# Reading an antibody interface on a DUF3194 protein

The starting design is an antibody Fv that sits across the helices of a DUF3194 domain-containing protein from Thermoprotei. All structures and binding effects here are computed, not measured in a laboratory.

Target: MFVDKKESSIISLNLDLEKIDENVLSEIIFDAEEIIRQYIVKEVGDKLVSDLNITIIVDKNDKITFTIDVAFSAPKFLEMEYDNIIDNAIRNAAKVIEERLMMYVKK

Starting design: VH: EVKLVESGGGLVKPGGSLKLSCAASGFSLSSGLSSWVRQTADKRLEWVASIFLTDDIFYSGSVKGRFTISRDIARNILYLQMSSLRSEDTAMYYCARSDFYSFSKIHWGQGTLVTVSS VL: DVVVTQTPLSLPVSLGDQASISCRSSEVYSSSRGIYRIEWYLQKPGQSPKLLIYKASNRAPGVPDRFSGSGSGTDFTLKISRVEAEDLGVYYCFDKLIFSWKFGGGTKLEIK

Modelled complex:
């Protein structure tokens, strides 16, 4: 069974965007991807998840937007819970993204 | 400044229980990743358990089902409830903290000794 | 699951010698990010571990420049150019995953 979910998170903090360079964004994206992967593997089971794809797109304009797309294959017997698992994985990642960005809030 | 102080270690018999505490200051346990790490007499370090800012919990295979990590956010105390203790659980237990404000910085406490012996 | 293998387990030296410690992670480097999470720690008797190197090659603040880290992929090395008495202790390499931490078995640096 193939499962796919896309969710966007807009950070509305008063951020100093000039200090958020590509190195900072790369570290944030890496942590967010690892959180999502480890959460899904924990909840579904390492041997039951296949073709796990995590795409994180960052749009940095006058605000910063993270768009997260998660897709994987898993047995049908859990199909109703897979949406909740992805939602919780993305929520965990969003919390880390927010914590990372807190040090860039303008005074 | 970040400070971690462990307590609650002691001598306990096999099959017994013990609850460790870690008083944290300079940060909130509601953020980052809070962990227990143990060091056995042969100096090996073993990750034990972690609790994430969202209350997601991870255990090493060697303690899963026997140990419970928890935290009291209001008091800023991290706990490790240990049950069904074995001689292999004898170690110095460290409280450790990884924040997400700076990459890979881990703060360590001084440790509390747990001895499981007849 | 990630397994971190550290060699040697014991490294006897004379003061002033160069020392080299190897760390191998079982995870093949396949990340498109190019970020290494390998850290090196020194633990002296009666103390908690202290950070020496983070992100495989960056010295932590206050760490002398005789310590250097290198490596990529699955293979990493800590070098000490001239061993001093304060460098004695047990060295750990550490693969820091977000939710779980994997330590090497340790390398005891000791006088011959």
């Amino acid at each position: 069974m193939f499962v796919d979910k896309k969710e966007s998170s807009i950070i509305s903090l008063n951020l100093d965007l000039e200090k958020i360079d590509e190195n900072v964004l790369s570290e944030i994206i890496f942590d967010a991807e690892e959180i999502i992967r480890q959460y899904i593997v924990k909840e579904v089971g390492d041997k039951l998840v296949s073709d796990l794809n995590i795409t994180i797109i960052v749009d940095k304009n006058d605000k910063i937007t993270f768009t997260i797309d998660v897709a994987f294959s898993a047995p049908k017997f859990l199909e109703m819970e897979y949406d909740n698992i992805i939602d919780n994985a993305i929520r965990n990642a969003a919390k880390v993204i927010e914590e990372r960005l807190m040090m860039y809030v303008k005074k | 400044e970040v400070k971690l102080v462990e307590s609650g270690g002691g001598l306990v018999k096999p099959g017994g229980s013990l609850k460790l505490s870690c008083a944290a200051s300079g940060f909130s346990l509601s953020s980052g990743l809070s962990s227990w790490v143990r060091q056995t007499a042969d100096k090996r370090l073993e990750w034990v358990a972690s609790i994430f800012l969202t209350d997601d919990i991870f255990y090493s295979g060697s303690v899963k089902g026997r140990f419970t990590i928890s935290r009291d956010i209001a008091r800023n105390i991290l706990y490790l409830q240990m049950s069904s203790l074995r001689s292999e659980d004898t170690a110095m237990y460290y409280c450790a903290r990884s924040d997400f404000y700076s990459f890979s910085k881990i703060h360590w406490g001084q440790g509390t000794l747990v001895t499981v012996s007849s | 699951d990630v397994v971190v293998t550290q060699t040697p387990l014991s490294l006897p030296v004379s003061l002033g010698d160069q020392a080299s410690i190897s760390c191998r992670s079982s995870e093949v480097y396949s990340s498109s990010r190019g970020i290494y999470r390998i850290e090196w720690y020194l633990q002296k008797p009666g103390q908690s571990p202290k950070l020496l190197i983070y992100k495989a090659s960056n010295r932590a603040p206050g760490v002398p420049d005789r310590f250097s880290g290198s490596g990529s992929g699955t293979d990493f090395t800590l070098k000490i150019s001239r061993v001093e008495a304060e460098d004695l202790g047990v060295y750990y390499c550490f693969d820091k995953l977000i939710f779980s931490w994997k330590f090497g078995g340790g390398t005891k640096l000791e006088i011959k």

H: and L: mark the binder's heavy and light chains, each numbered sequentially; unprefixed residues are the target's. The heavy loops mainly cover Asn92 to Arg100 and reach Lys42, while the light loops lie along Ser26 to Gln38. Each mutant is made from, and compared with, the best design so far, called the incumbent.

## Mutant 1

Problem: H:Leu53 rests on Lys95, while H:Phe100 lies against Val96 and Arg100. Is H:p.Leu53Asp/H:p.Phe100Met a weaker or stronger partner for the target?

Solution: Much weaker, the prediction says. No reliable pose emerges. Trading a hydrophobic group for a charge, or a ring for a flexible chain, may undermine the packing.

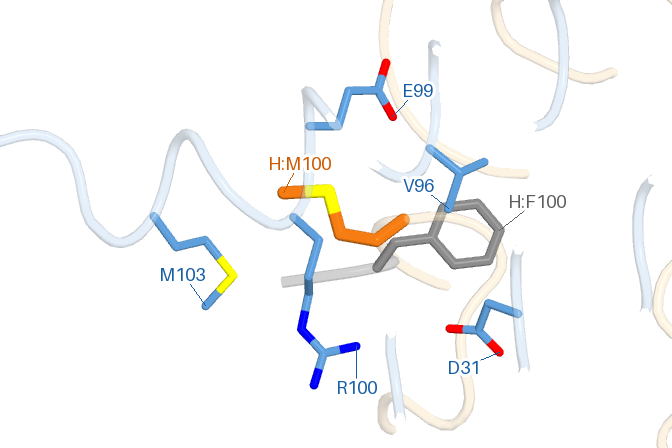
H:p.Phe100Met near Val96 and Arg100, with the old side chain gray, the new one orange and target residues blue. Each close-up shows one of several predicted models, with close polar atoms joined by dashes; only those that persist from model to model count as bonds in the text.

## Mutant 2

Problem: H:Gly32 hydrogen-bonds to Glu99 through its backbone, and H:Phe58 leans on Lys42. With H:p.Gly32Arg/H:p.Phe58Tyr, does the binder hold on differently?

Solution: Yes, it is predicted to lose much of its hold. Its placement becomes uncertain. Arginine could complement Glu99, but may not fit where glycine does.

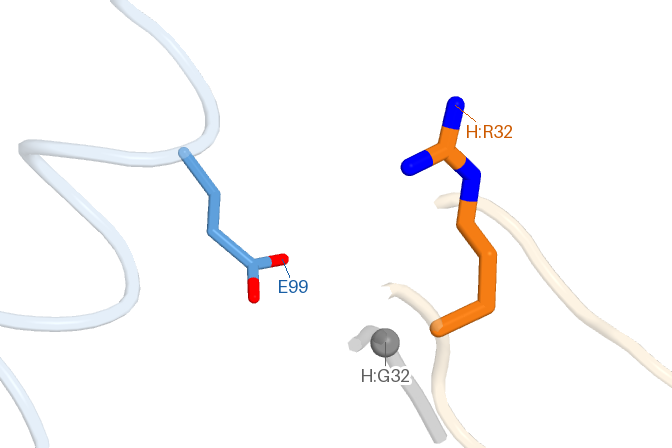
H:p.Gly32Arg near Glu99, laid onto the incumbent's pose.

## Mutant 3

Problem: H:Leu53 touches Lys95, and H:Phe103 touches Glu27. True or false: H:p.Leu53Phe/H:p.Phe103Tyr costs some binding.

Solution: True, predicted binding falls. Without a trustworthy pose the cause is unclear, though both substitutions add bulk.

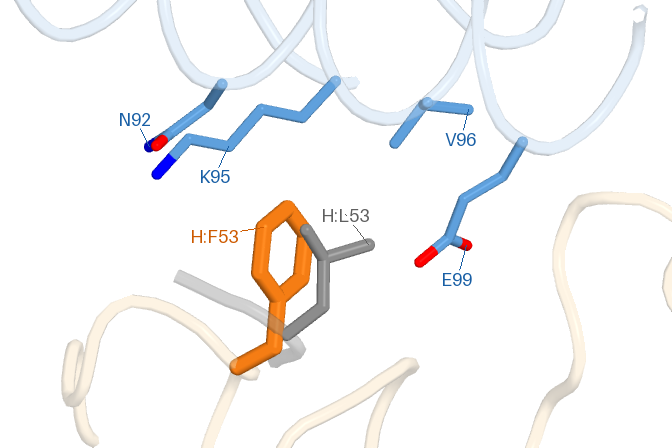
H:p.Leu53Phe near Lys95 and Val96.

## Mutant 4

Problem: H:Ser30 grazes Glu99, and L:Arg33 brushes Ser26, Ile29 and Glu33. Is binding enhanced by H:p.Ser30Gly/L:p.Arg33Ser?

Solution: No, it is essentially unaltered in the model. Neither replacement keeps a lasting contact, and H:Tyr101 leaves Glu99, so these contacts probably contribute little.

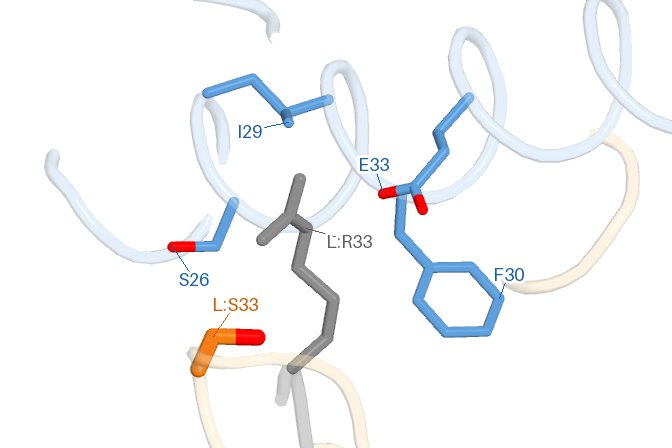
L:p.Arg33Ser near Ser26, Ile29 and Glu33.

## Mutant 5

Problem: H:Asp56 meets Tyr39, forms a salt bridge with Lys42 and hydrogen-bonds to Asn92. L:Ile35 covers Ser26 and Phe30. Is H:p.Asp56Gln/L:p.Ile35Phe bad news for binding?

Solution: Yes, very bad news, by prediction. No dependable pose is found. Neutral glutamine cannot form the salt bridge, although the larger light-chain residue could also be responsible.

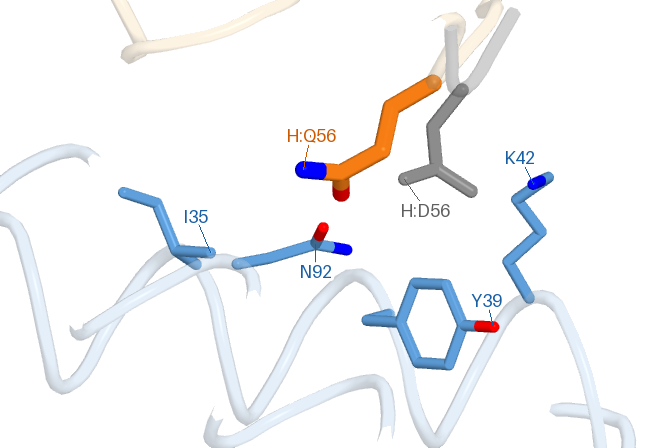
H:p.Asp56Gln near Tyr39, Lys42 and Asn92, laid onto the incumbent's pose.

## Mutant 6

Problem: H:Leu53 contacts Lys95, H:Phe58 contacts Lys42, and H:Tyr101 contacts Glu99. Is H:p.Leu53His/H:p.Phe58Met/H:p.Tyr101Phe a weaker or stronger partner?

Solution: Far weaker, the computation suggests. The pose is unresolved. Both mutants altering H:Phe58 fare very poorly, hinting that its plain ring matters, but neither isolates it.

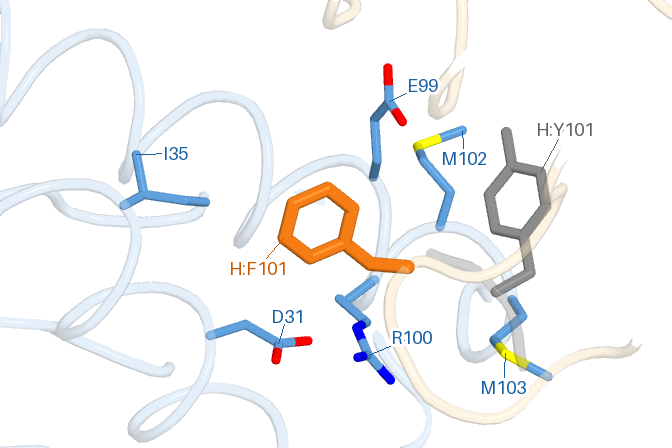
H:p.Tyr101Phe near Glu99 and Arg100, laid onto the incumbent's pose.

## Mutant 7

Problem: H:Gly32 bonds to Glu99, and H:Phe52 covers Asn92 and Val96. Does H:p.Gly32Glu/H:p.Phe52Gly change the binder's hold?

Solution: Yes, its predicted hold drops sharply. The model finds no convincing placement. Removing the ring likely leaves a gap, and glutamate may crowd or repel Glu99.

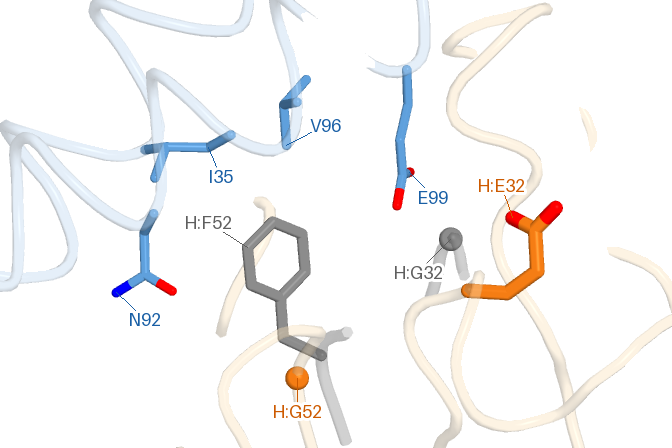
H:p.Gly32Glu/H:p.Phe52Gly near Asn92, Val96 and Glu99.

## Mutant 8

Problem: H:Leu53 rests on Lys95, while L:Gly34 has no lasting target contact. True or false: H:p.Leu53Pro/L:p.Gly34Leu costs some binding.

Solution: False; it gains predicted binding and becomes the incumbent. H:Pro53 still meets Lys95, and L:Leu34 makes no lasting contact. Elsewhere, L:Tyr29 reaches Val41 and L:Arg33 forms a salt bridge with Glu34. H:Tyr101 leaves Glu99, L:Arg37 leaves Phe30, and L:Lys55 loses its salt bridge to Glu27. Both substitutions restrict backbone freedom, so either may reshape a loop and reseat the binder.

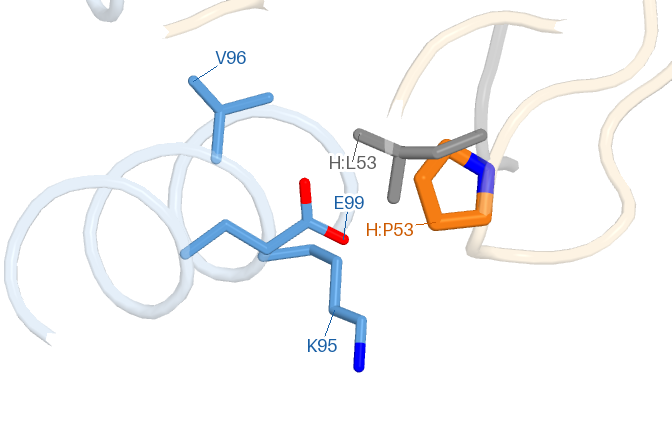
H:p.Leu53Pro near Lys95.

## Mutant 9

Problem: H:Ser30 grazes Glu99, H:Ser98 has no stable contact, and H:Tyr101 now lies on Arg100. Is binding enhanced by H:p.Ser30Gly/H:p.Ser98Leu/H:p.Tyr101Ser?

Solution: Yes, predicted binding is enhanced, and this becomes the incumbent. H:Ser101 meets Met103 and makes a backbone hydrogen bond to Arg100. H:Phe100 gains Glu99, while L:Ile98 loses Glu34. H:Gly30 still only grazes Glu99, and H:Leu98 makes no steady contact. The heavy chain's third loop may sit better, though no single substitution can claim the credit.

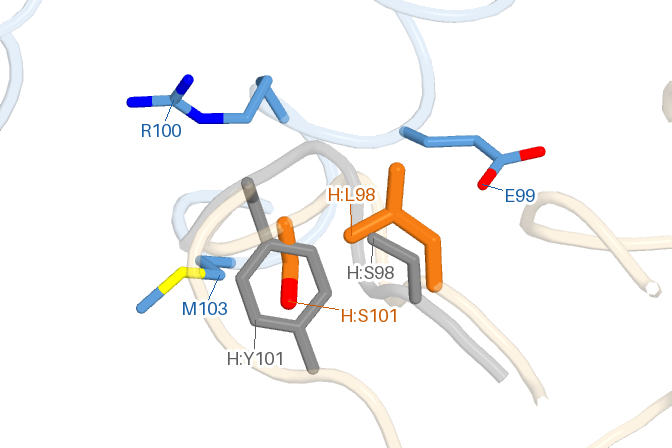
H:p.Ser98Leu/H:p.Tyr101Ser near Glu99, Arg100 and Met103.

## Mutant 10

Problem: H:Ser101 engages Arg100 and Met103. H:Phe103 now covers Asp31, Ile35 and Val96, and L:Tyr29 covers Val41, Val49 and Leu52. Is H:p.Ser101Gln/H:p.Phe103Tyr/L:p.Tyr29Ile bad news?

Solution: Neither good nor bad, by prediction. H:Gln101 keeps Met103 and bonds to the Glu99 backbone, H:Tyr103 loses steady contact, and L:Ile29 shifts to Asp46. The lost packing seems dispensable or offset.

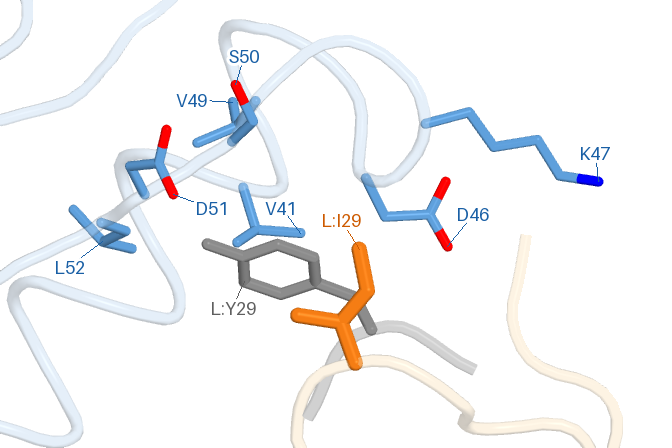
L:p.Tyr29Ile near Val41, Asp46, Val49 and Leu52.

## Mutant 11

Problem: L:Ser30 brushes Arg37, L:Arg37 forms a salt bridge with Glu34, and L:Leu97 rests on Gln38. Is L:p.Ser30Ala/L:p.Arg37Leu/L:p.Leu97Ser a weaker or stronger partner?

Solution: Far weaker, as modelled. L:Ala30 has no lasting contact, L:Leu37 only skims Glu34, and L:Ser97 only skims Gln38. Losing charge pairing and packing together probably loosens the light chain.

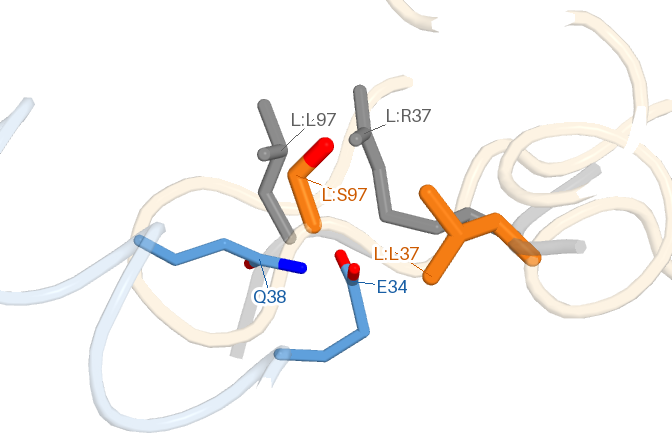
L:p.Arg37Leu/L:p.Leu97Ser near Glu34 and Gln38.

## Mutant 12

Problem: H:Phe100 covers Val96 and Glu99. L:Arg33 lies on Phe30, forms salt bridges with Glu33 and Glu34, and sits against the like-charged Arg37. Does H:p.Phe100Trp/L:p.Arg33Tyr change the hold?

Solution: Yes, the predicted hold weakens. Yet H:Trp100 adds Ile35 and hydrogen-bonds to Glu99 and Arg100, L:Tyr33 hydrogen-bonds to Glu33 and Arg37, and H:Thr54 gains Lys95. The salt bridges go, and the larger rings may strain the fit, but contacts alone do not explain the decline.

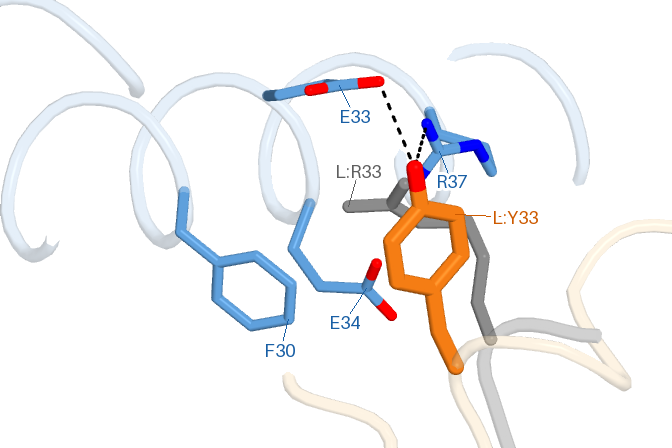
L:p.Arg33Tyr near Phe30, Glu33, Glu34 and Arg37.

## Mutant 13

Problem: H:Ser101 engages Arg100 and Met103, H:Phe103 covers Asp31, Ile35 and Val96, and L:Lys96 grazes Gln38. True or false: H:p.Ser101Glu/H:p.Phe103Leu/L:p.Lys96Arg costs some binding.

Solution: True, predicted binding declines. H:Glu101 keeps its backbone bond but loses Met103, H:Leu103 retains only Asp31, and L:Arg96 still grazes Gln38. H:Thr54 also loses its backbone bond to Arg91, and L:Phe99 leaves Lys42. These scattered losses may add up.

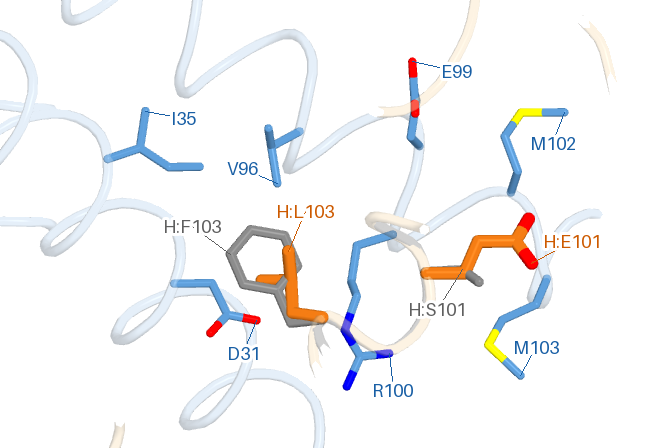
H:p.Ser101Glu/H:p.Phe103Leu near Asp31, Ile35, Val96, Arg100 and Met103.

## Mutant 14

Problem: H:Ser31 brushes Glu99, and L:Arg33 pairs with Glu33 and Glu34. Is binding enhanced by H:p.Ser31Tyr/L:p.Arg33Asn?

Solution: No, the prediction is essentially unaltered. H:Tyr31 settles on Glu99 and Met102, and L:Asn33 hydrogen-bonds to Glu34. L:Arg37 loses its salt bridge, L:Leu97 leaves Gln38, and L:Tyr29 leaves Leu52. The new packing, and removing a charge beside Arg37, may compensate.

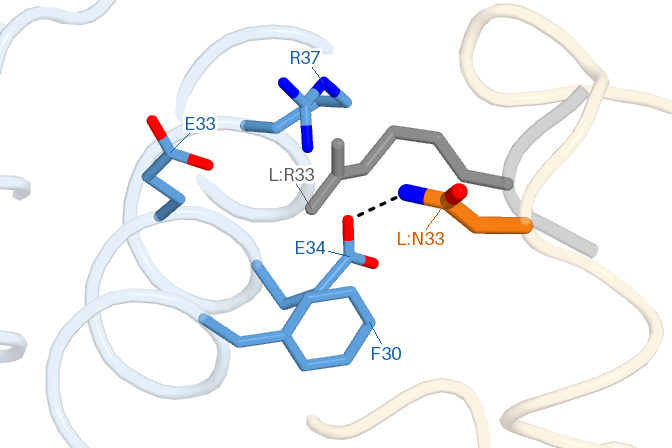
L:p.Arg33Asn near Glu33, Glu34 and Arg37.

## Mutant 15

Problem: H:Ser101 engages Arg100 and Met103, L:Tyr36 touches Phe30, and L:Ile98 meets Ile35 and Gln38. Is H:p.Ser101Ile/L:p.Tyr36Trp/L:p.Ile98Leu bad news?

Solution: Neither good nor bad, in the model. Most contacts persist, though L:Leu98 stops packing against Gln38 and H:Phe52 leaves Val96. H:Ile101 and L:Leu98 keep backbone bonds to Arg100 and Gln38, which may explain the tolerance, since such bonds need no particular side chain.

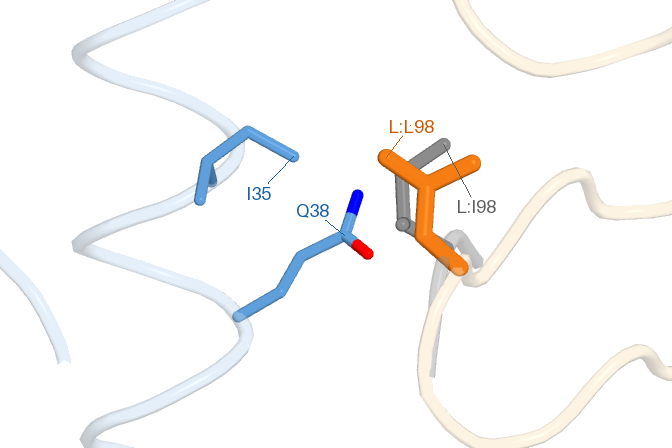
L:p.Ile98Leu near Ile35 and Gln38.

## Mutant 16

Problem: H:Thr54 hydrogen-bonds to Arg91 and Asn92, H:Phe58 covers Tyr39 and Lys42, and L:Tyr36 touches Phe30. Is H:p.Thr54Tyr/H:p.Phe58Glu/L:p.Tyr36Leu a weaker or stronger partner?

Solution: Much weaker, by prediction. H:Tyr54 rests on Arg91 and Lys95 without either hydrogen bond. H:Glu58 forms a salt bridge with Lys42 but loses Tyr39 and approaches the like-charged Glu43. L:Leu36 keeps Phe30, while H:Phe52 leaves Asn92 and Val96, and L:Tyr29 leaves Leu52. One new salt bridge apparently cannot repay the disrupted fit.

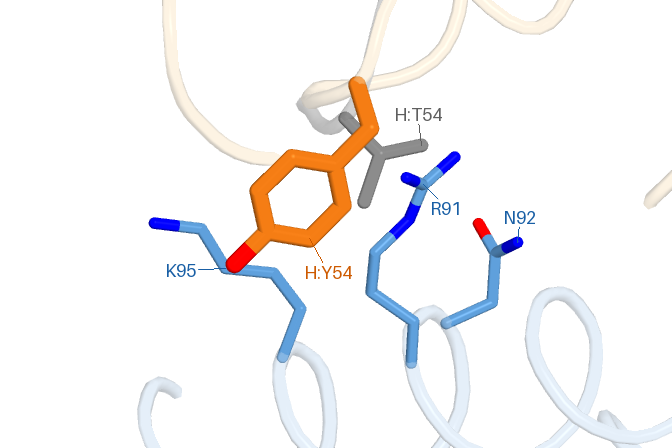
H:p.Thr54Tyr near Arg91, Asn92 and Lys95.

## Mutant 17

Problem: H:Thr54 bonds to Arg91 and Asn92, and L:Arg37 pairs with Glu34. Does H:p.Thr54Arg/L:p.Arg37Ser change the hold?

Solution: Yes, much of the predicted hold is lost. No credible pose remains. A long, positive side chain probably fits poorly beside Arg91 and Lys95, and serine cannot supply the charge that Glu34 pairs with.

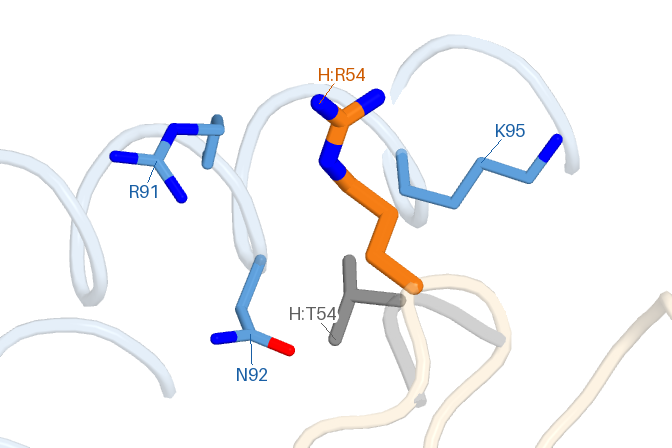
H:p.Thr54Arg near Arg91, Asn92 and Lys95.

## Mutant 18

Problem: L:Ser30 brushes Arg37, and L:Arg33 spans Phe30, Glu33, Glu34 and Arg37. True or false: L:p.Ser30Asn/L:p.Arg33Thr costs some binding.

Solution: False; predicted binding is retained at about the same level. L:Asn30 skims Arg37, Gln38 and Val41, L:Thr33 keeps Phe30 and hydrogen-bonds to Glu34, and H:Thr54 gains Lys95. A small polar residue again seems able to replace L:Arg33.

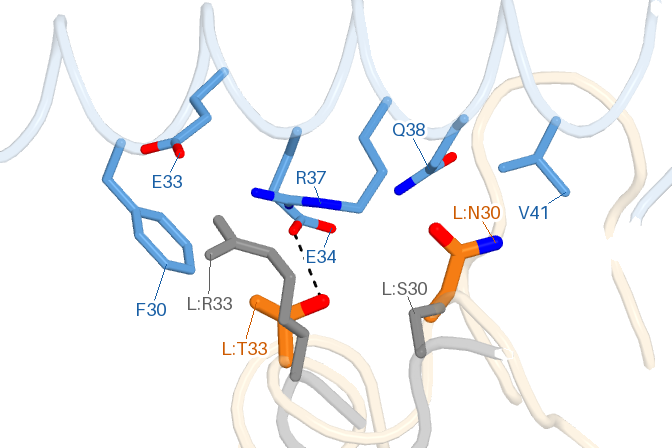
L:p.Ser30Asn/L:p.Arg33Thr near Phe30, Glu34, Arg37 and Gln38.

## The final design and the target's preferences

The best design is mutant 9, carrying H:p.Ser30Gly/H:p.Leu53Pro/H:p.Ser98Leu/H:p.Tyr101Ser/L:p.Gly34Leu. Its predicted binding is far better than the starting design's, and its modelled interface is moderately confident.

Final design: VH: EVKLVESGGGLVKPGGSLKLSCAASGFSLGSGLSSWVRQTADKRLEWVASIFPTDDIFYSGSVKGRFTISRDIARNILYLQMSSLRSEDTAMYYCARLDFSSFSKIHWGQGTLVTVSS VL: DVVVTQTPLSLPVSLGDQASISCRSSEVYSSSRLIYRIEWYLQKPGQSPKLLIYKASNRAPGVPDRFSGSGSGTDFTLKISRVEAEDLGVYYCFDKLIFSWKFGGGTKLEIK

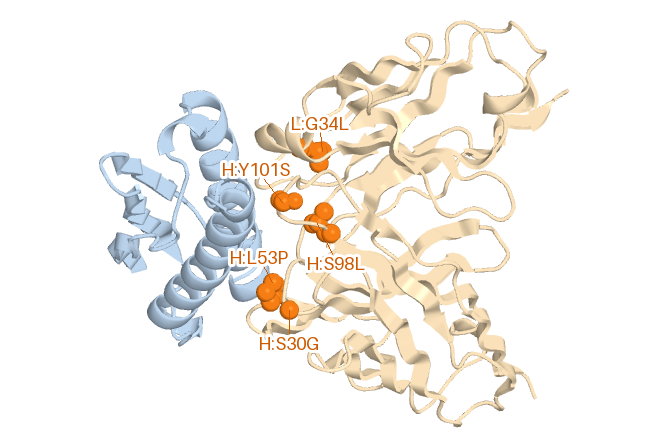
The whole final complex, with the target pale blue, the binder pale orange and side chains that differ from the start as orange spheres.

Because substitutions come in groups, preferences at single positions are inferences. The predictions favor a close-fitting heavy chain along Arg91 to Arg100: glycine at H:32 by Glu99, proline at H:53 against Lys95, and short hydrogen-bonding side chains at H:Thr54 and H:Asp56 for Arg91 and Asn92. They favor phenylalanine at H:52 and H:100 over Val96, and at H:58 over Tyr39 and Lys42. Serine, glutamine and isoleucine all appear workable at H:101, each touching Met103.

On the light chain, they favor keeping L:Arg37 facing Glu34, although mutant 14 loses that salt bridge without net cost. Hydrophobic residues from L:Leu97 to L:Phe99 suit the patch around Ile35 and Gln38, while L:33 accepts arginine or a small polar residue.

They disfavor charged side chains at H:32, bulky ones at H:54, neutralizing H:Asp56 and replacing H:Phe58. Extra contacts or a new salt bridge do not by themselves improve predicted binding, especially when the surrounding fit suffers.